# Shaping a nanobody against a Brevibacillus thioredoxin family protein

The starting design is a nanobody that rests its CDR1 and CDR2 loops on a thioredoxin family protein from Brevibacillus. All structures and binding outcomes here are computed by a model, and none has been measured.

Target sequence: MPDEQEKNTLMVFTNDMCGTCKHVITELDHVKRHYTDLRIIVVSSPIYYEEGLQVPDGVHLIRSDELMNTYLIHSVPTAMLIDREGIILATQSVSSYENIMDMIGLSAEKVS

Starting nanobody: EVQLVESGGGLVQAGGSLRLSCVASGIDISDDLLAWYRQPPGNERDWVATIVGKLELYADSVKGRFTVSRDNAKNTLYLQMNSLEPEDTATYYCWDNDNNIWGQGTLVTVSS

Computed backbone of the complex, before any changes:
Amino acid sequence: MPDEQEKNTLMVFTNDMCGTCKHVITELDHVKRHYTDLRIIVVSSPIYYEEGLQVPDGVHLIRSDELMNTYLIHSVPTAMLIDREGIILATQSVSSYENIMDMIGLSAEKVS
Amino acid sequence: EVQLVESGGGLVQAGGSLRLSCVASGIDISDDLLAWYRQPPGNERDWVATIVGKLELYADSVKGRFTVSRDNAKNTLYLQMNSLEPEDTATYYCWDNDNNIWGQGTLVTVSS
């Protein structure tokens, strides 16, 4: 069973009218470089605009109006850390690279 | 010759079940973020479900009725659809996020 090939996941909930979200998204490249075995997914609530939200290479984008409601996310940007078994380890509002790194660091046994 | 091919669509009565398959060829999808989308007649394409590692995500409209899964040995993504309703009528597409590849779709028609 190659369970060691599965990755932890960082989900970042955003929308395209959120300046803080755009800032956080640009810093995901730095998070990815630091945690090379971390899958990063940006969830964008408005899915109908023509130009789309841009994310760094290697960051996945899900366009969904519904996922915030599913996970009871009430504000953006919010990060959610999920382990290899699909268990939510942390959910918190973030505004910076440092907020994201602190959240992941507190869960270091699961992501490092 | 990289492609995703959906199958399993058809006409079904409300309350019935269908299982959709999406077979990948030319690529290995075992580590990819994979999704199902659907396009109801005359409407925009909507997200249905995502699977990545052991993480399964569902739109609220299908949660509890649909199950996404994959069989890495067969390089195949599945969508089990139970308790079908007329509003589930749509063309269903599978999508590989990591390769940015869509299947051609399979039509599901649910009659009352």

Residues are numbered sequentially along each chain, not by an antibody scheme. In CDR1, the backbone of D31 hydrogen-bonds to the target's R39, and L33 packs on its I41. In CDR2, V52, K54 and L57 lie against the target's R39, E85 and L67, respectively. Each round makes substitutions in the working design, the best nanobody so far, and is compared with it.

## CDR2 and the neighbouring loops

Round 1 changes L to M at position 33, L to V at 57 and D to T at 98. The leucines pack on the target's I41 and L67, while D98, in CDR3, has no steady partner. Predicted affinity is lower, and the model finds no reliable pose. Reshaping both leucines may spoil their hydrophobic fit.

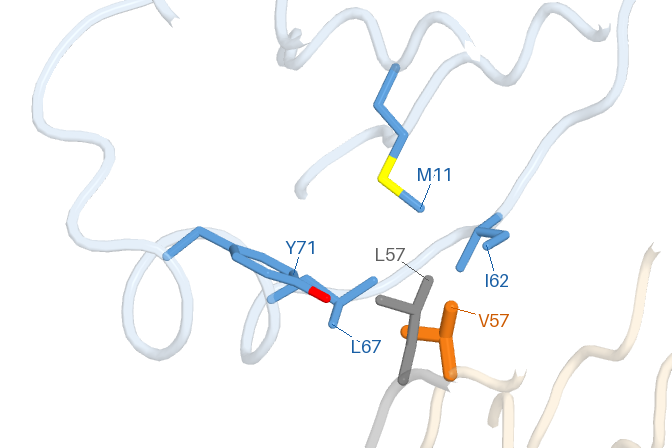
L to V at position 57 near the target's M11, I62, L67 and Y71, with the old side chain gray, the new one orange and target residues blue. Each close-up shows one of several predicted models, with close polar atoms joined by dashes; only those that persist from model to model count as bonds in the text.

Round 2 substitutes K to T at position 54, L to Y at 55 and D to Y at 98. K54 rests on the target's E85, L55 grazes M11, Y71 and I82, and D98 lacks a stable contact. The combination is predicted to diminish binding. With the pose uncertain, no single substitution can be blamed.

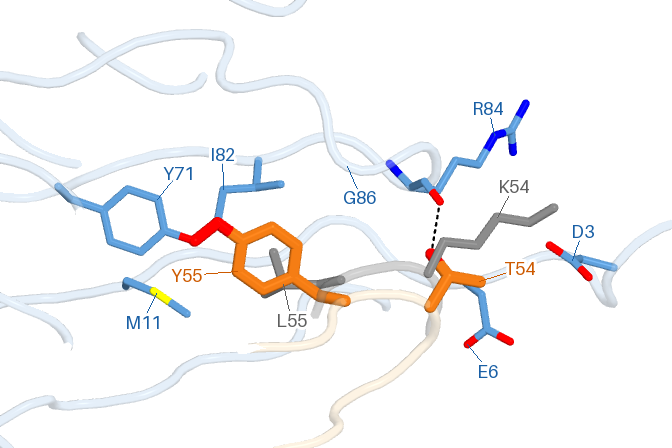
L to Y at 55 and K to T at 54, near the target's M11, Y71, I82 and R84.

Round 3 changes D to I at position 28, a CDR1 site with no lasting target contact. Predicted affinity is higher, and I28 enters the working design. The isoleucine makes no steady contact either, but the binder's N97 gains a hydrogen bond to the target's G58 backbone, while L57 leaves L67. Any effect is presumably indirect.

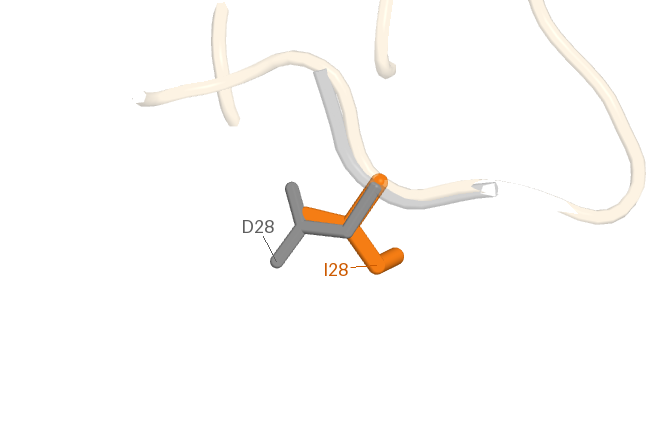
D to I at 28, with the old binder laid onto the new pose and no target residue close enough to draw.

Round 4 makes one substitution, K to R at position 54. The lysine packs on the target's E85 and shares a backbone-to-backbone hydrogen bond with R84. By the model, the variant is less likely to bind. R54 instead packs on the target's E6 and makes a backbone hydrogen bond to it. Arginine keeps the charge, but its broader tip may suit the R84–E85 loop less well.

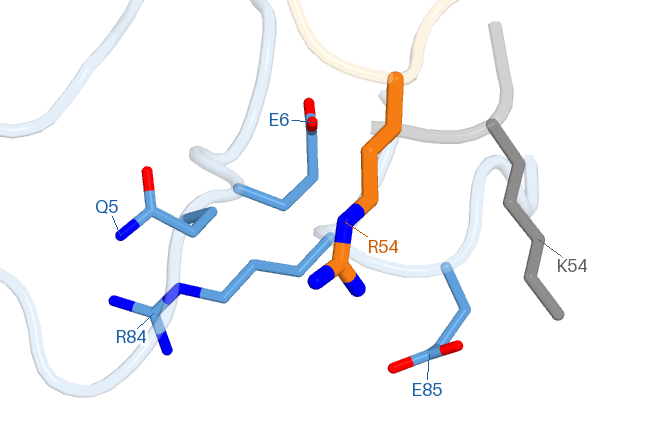
K to R at 54, with the target's E6, R84 and E85.

Round 5 combines K to R at position 54 with L to F at 57 and N to Q at 100. K54 holds the target's R84–E85 loop, L57 now lies on M11 and Y71, and N100 has no steady partner. Predicted affinity drops. R54 again turns to E6, and F57 adds the target's I62 and L67, but the pose shifts, breaking hydrogen bonds from D31 to the target's R39 and from T50 to its H60. Extra packing apparently does not repay those losses.

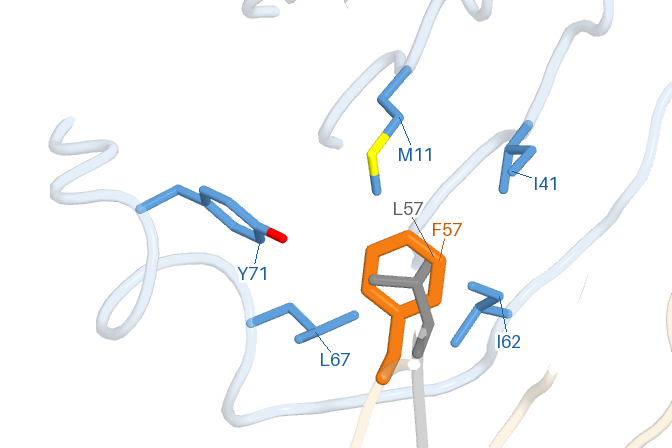
L to F at 57, among the target's M11, I62, L67 and Y71.

## Position 55 and the target's I82

Round 6 changes L to R at position 55, where leucine packs on the target's I82. This is predicted to diminish binding sharply, and no dependable pose emerges. A charged group is probably a poor replacement for a compact, nonpolar side chain against isoleucine.

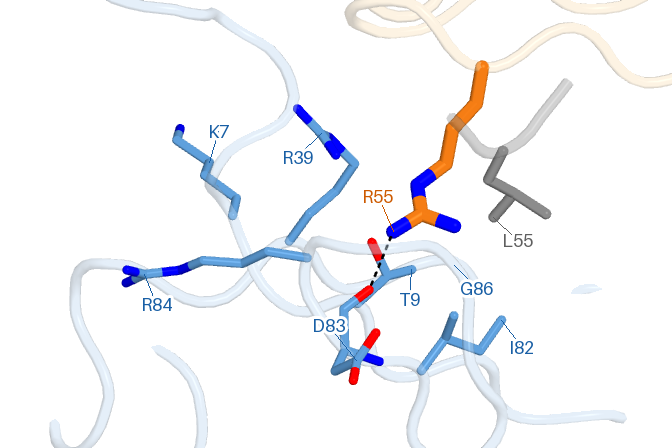
L to R at 55, near the target's T9, R39, I82 and R84.

Round 7 brings K to R at position 54, L to V at 55 and D to T at 98. K54 meets the target's R84 and E85, L55 meets I82, and D98 forms a salt bridge with R39 in the working design. Predicted affinity is far lower, and the model cannot place the nanobody with confidence. Valine may be too short for I82, and threonine has no charge to pair with R39.

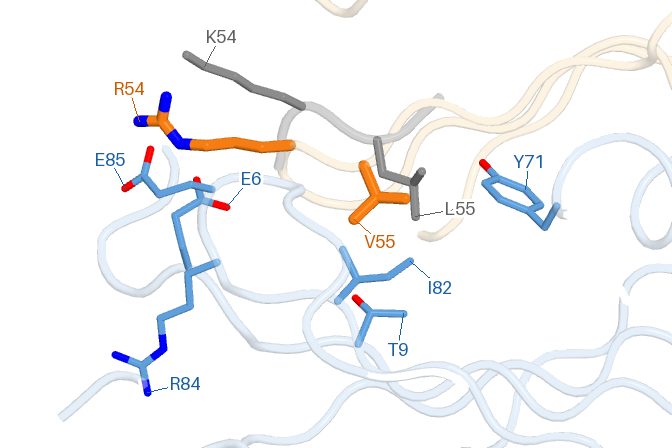
K to R at 54 and L to V at 55, near the target's I82, R84 and E85.

In round 8, the substitutions are D to N at position 32, L to V at 55 and D to S at 98. D32 brushes the target's R39, D98 pairs with it, and L55 covers I82. The model rates this variant much less likely to bind and leaves its pose unresolved. Keeping K54 is not enough, which casts suspicion on the shorter residue at 55 or the charges lost near R39.

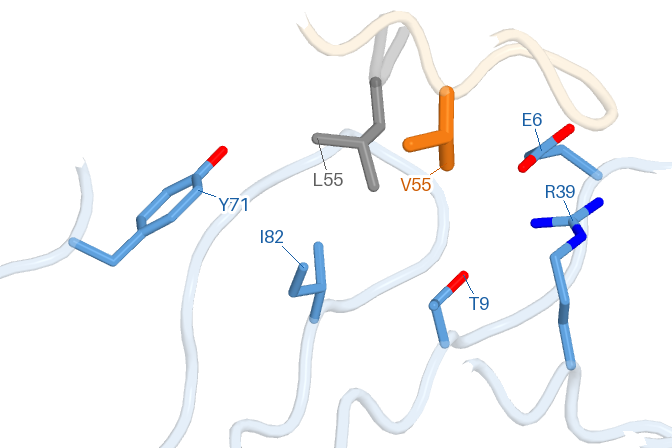
L to V at 55, near the target's T9, Y71 and I82.

## Around the target's R39

Round 9 changes L to H at position 33, L to I at 57 and D to E at 98. L33 packs on the target's R39, I41 and H60, L57 on M11 and Y71, and D98 bridges to R39. Predicted affinity falls steeply, with no trustworthy pose. Polar histidine may suit the site poorly, though isoleucine's branching or glutamate's length could also matter.

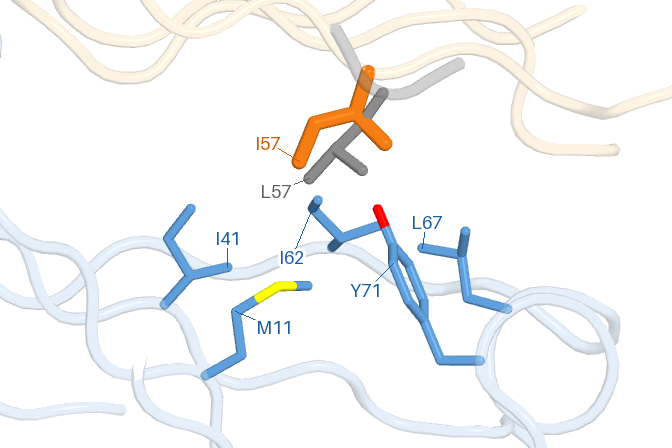
L to I at 57, near the target's M11, L67 and Y71.

Round 10 substitutes S to G at position 30, D to Q at 31 and G to H at 53. S30 and G53 only skim the target's R84. D31 forms a salt bridge with R84, packs on K7 and bonds to R39 through its backbone. The set is predicted to boost binding greatly, and all three carry forward.

G30 has no steady contact, and Q31 keeps the backbone bond to R39. H53 packs on R84 and hydrogen-bonds to the K7 backbone. Elsewhere, L57 trades Y71 for L67, and the binder's D60 engages the target's S64. Histidine plausibly fills space that glycine left empty, although its contribution is not isolated.

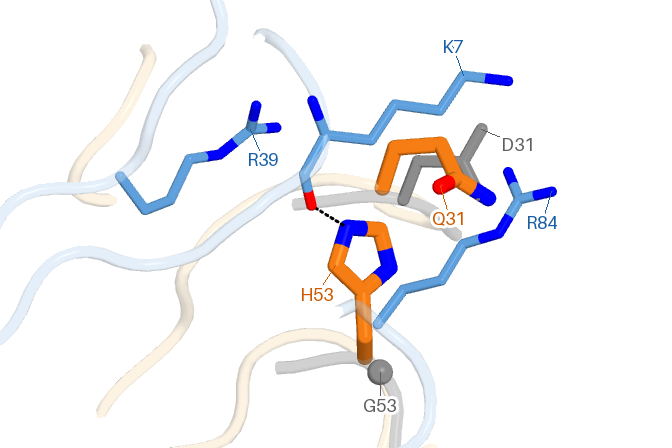
D to Q at 31 and G to H at 53, with the target's K7, R39 and R84.

Round 11 changes Q to D at position 31, D to H at 32 and E to I at 56. Q31 has its backbone bond to the target's R39, D32 now forms a salt bridge with R39, and E56 has no steady contact. Predicted affinity is about the same, so the working design stays. D31 keeps the backbone bond and adds salt bridges to K7 and R39, while H32 hardly reaches R39 and I56 finds no partner. The binder's D60 loses contacts with the target's S64 and D65, so gains and losses may cancel.

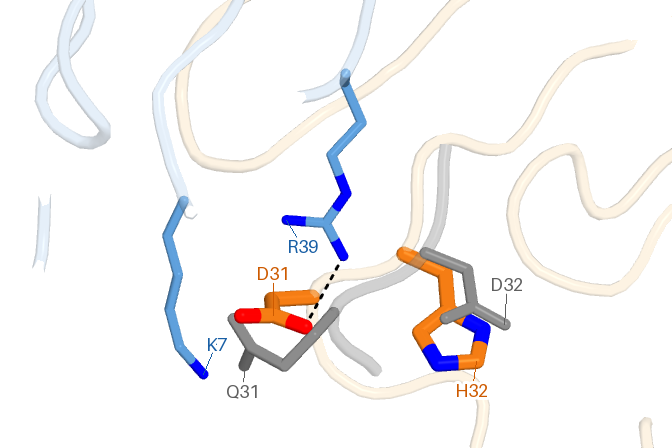
Q to D at 31 and D to H at 32, with the target's K7 and R39.

## The strand carrying the target's H60

Round 12 makes T to S at position 50, L to F at 57 and D to E at 98. T50 packs on and hydrogen-bonds to the target's H60, L57 sits on M11 and L67, and D98 pairs with R39. Predicted affinity is much lower, and the pose is uncertain. Serine keeps the hydroxyl but loses a methyl that may aid packing, and the two larger residues may also fit poorly.

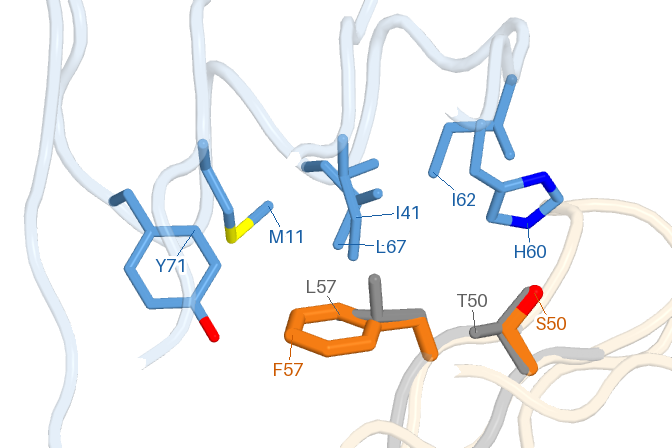
L to F at 57 and T to S at 50, laid onto the earlier design's pose near the target's M11, H60 and L67.

Round 13 changes D to H at position 32, L to I at 34 and E to I at 56. Only D32 has a steady target contact, its salt bridge with R39. By the model, the variant is more likely to bind, and it becomes the working design. H32 just grazes R39, and neither isoleucine holds the target, so the contacts do not explain the gain. Compared with round 11, this variant has both Q31 and I34, and either could make the difference.

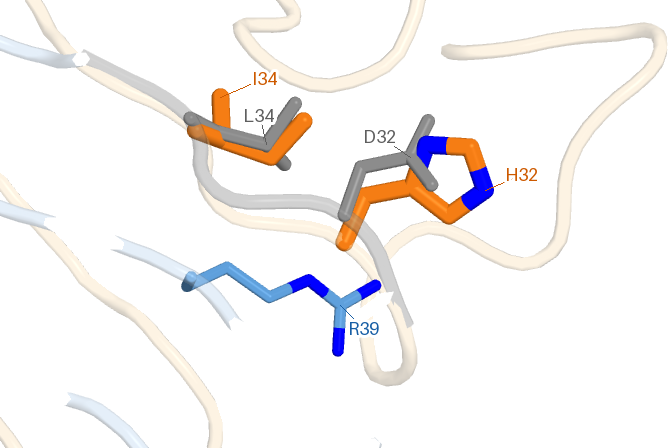
D to H at 32 and L to I at 34, with the target's R39.

Round 14 introduces L to G at position 33, L to P at 55 and D to L at 98. L33 covers the target's R39, I41 and H60, L55 touches T9 and I82, and D98 bridges to R39. These substitutions are predicted to diminish binding severely, and no convincing pose appears. Glycine removes a packing side chain, proline may distort CDR2, and leucine cannot form a salt bridge.

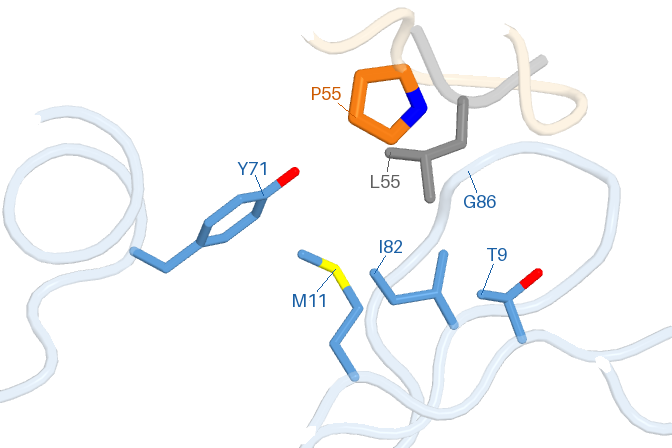
L to P at 55, laid onto the earlier design's pose near the target's T9 and I82.

Round 15 changes A to Q at position 35, where alanine only just reaches the target's H60. Predicted affinity is far lower, without a reliable pose. Glutamine probably crowds this spot, so a light contact need not mean spare room.

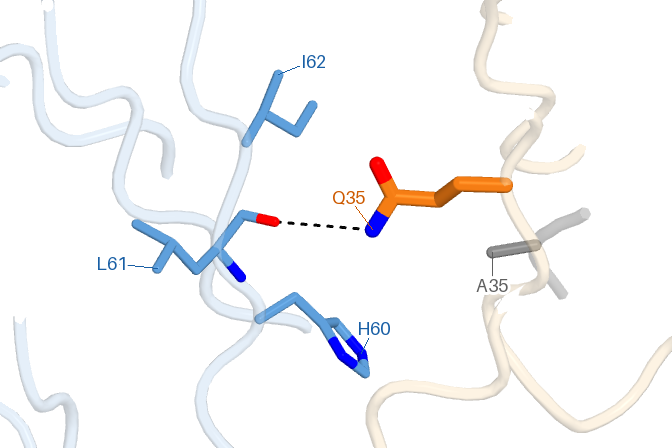
A to Q at 35, beside the target's H60, L61 and I62.

## Where CDR1 and CDR2 meet the target

Round 16 restores starting residues with Q to D at position 31, H to D at 32 and H to G at 53. Q31 bonds to the target's R39, H32 brushes it, and H53 engages K7 and R84. The variant is far less likely to bind, by the model. Neither aspartate has a steady contact, G53 merely skims E6 and R39, and the binder's Y37 and T50 lose contacts with the target's H60. Each aspartate has been tolerated alongside H53, so losing that histidine is the likeliest cause.

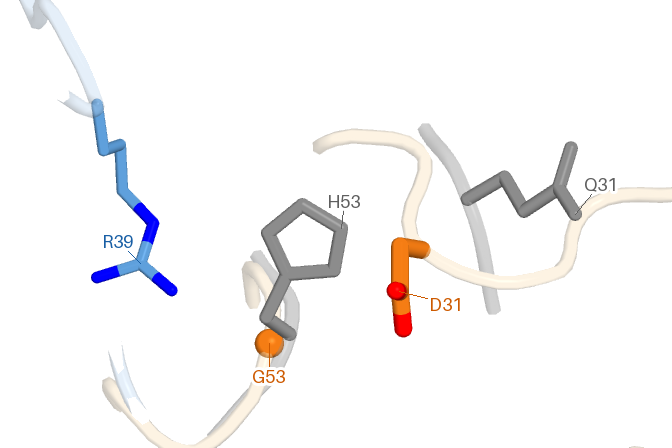
H to G at 53 and Q to D at 31, with the old binder laid onto the new pose near the target's R39.

Round 17 substitutes Q to N at position 31, L to R at 55 and L to N at 57. Q31 bonds to the target's R39, L55 packs on T9 and I82, and L57 on M11 and L67. Predicted affinity plunges, and the model settles on no clear pose. R55 could account for this, as in round 6, and polar N57 probably suits its hydrophobic neighbours poorly too.

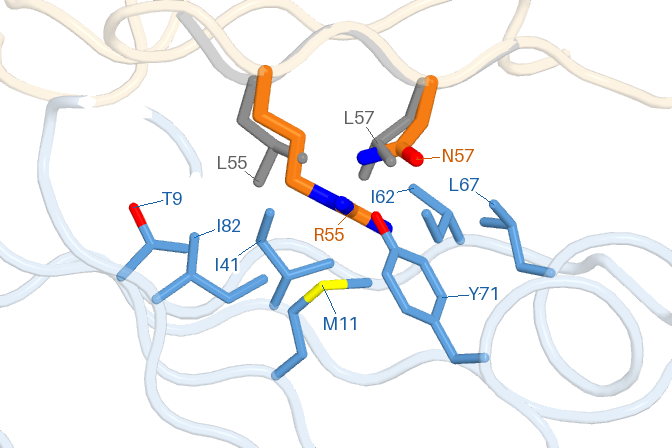
L to R at 55 and L to N at 57, laid onto the earlier design's pose near the target's M11, L67 and I82.

Round 18 changes H to D at position 32, L to S at 33 and D to Q at 98. All three meet the target's R39: H32 faintly, D98 by a salt bridge, and L33 by packing that extends to I41 and H60. The set is predicted to diminish binding substantially. The pose shifts, with D32 and S33 hydrogen-bonding to H60 and Q98 left without a partner. Q31 releases R39 and Y37 leaves H60, so the new bonds seem a poor exchange for the old arrangement.

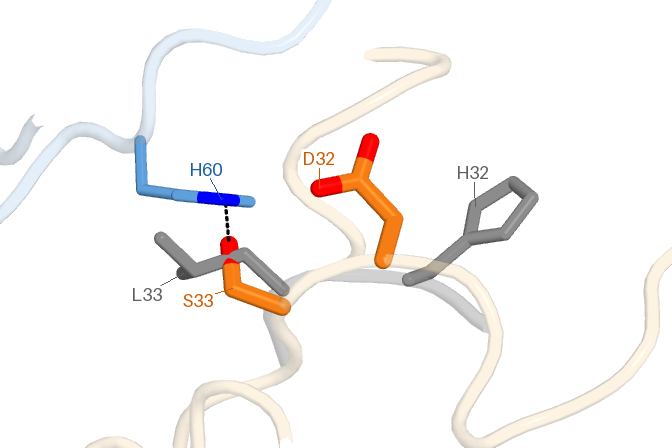
L to S at 33 and H to D at 32, with the old binder laid onto the new pose near the target's H60.

## What this target wants

The best design comes from round 13 and carries I28, G30, Q31, H32, I34, H53 and I56. Its predicted affinity is far higher than the starting design's, and its interface is modelled with confidence.

Final nanobody: EVQLVESGGGLVQAGGSLRLSCVASGIIIGQHLIAWYRQPPGNERDWVATIVHKLILYADSVKGRFTVSRDNAKNTLYLQMNSLEPEDTATYYCWDNDNNIWGQGTLVTVSS

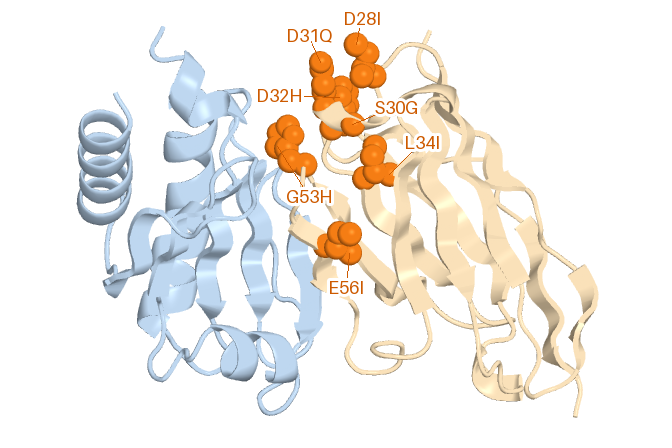
The final complex, with the target pale blue, the binder pale orange and side chains that differ from the start as orange spheres.

The predictions favor leucines at binder positions 33, 55 and 57, packing respectively on the target's I41, I82 and M11–L67 patch. They favor lysine at 54 beside E85, histidine at 53 against K7 and R84, and aspartate at 98 opposite R39. Position 31 bonds to R39 through its backbone and can accept glutamine or aspartate. Around the target's H60, they favor a small residue at 35, with Y37, T50 and W95 providing packing. The binder's W47 and D60 extend the interface to the target's I62 and S64, though these two, like Y37 and W95, are never varied.

The predictions argue against arginine at 54 or 55 and glutamine at 35, each tested alone. Replacing L33, T50, L57 or D98 also fares poorly, but only combinations support that advice. Positions without a steady contact, such as 28, are worth exploring, and a new salt bridge or hydrogen bond should be weighed against the contacts it displaces.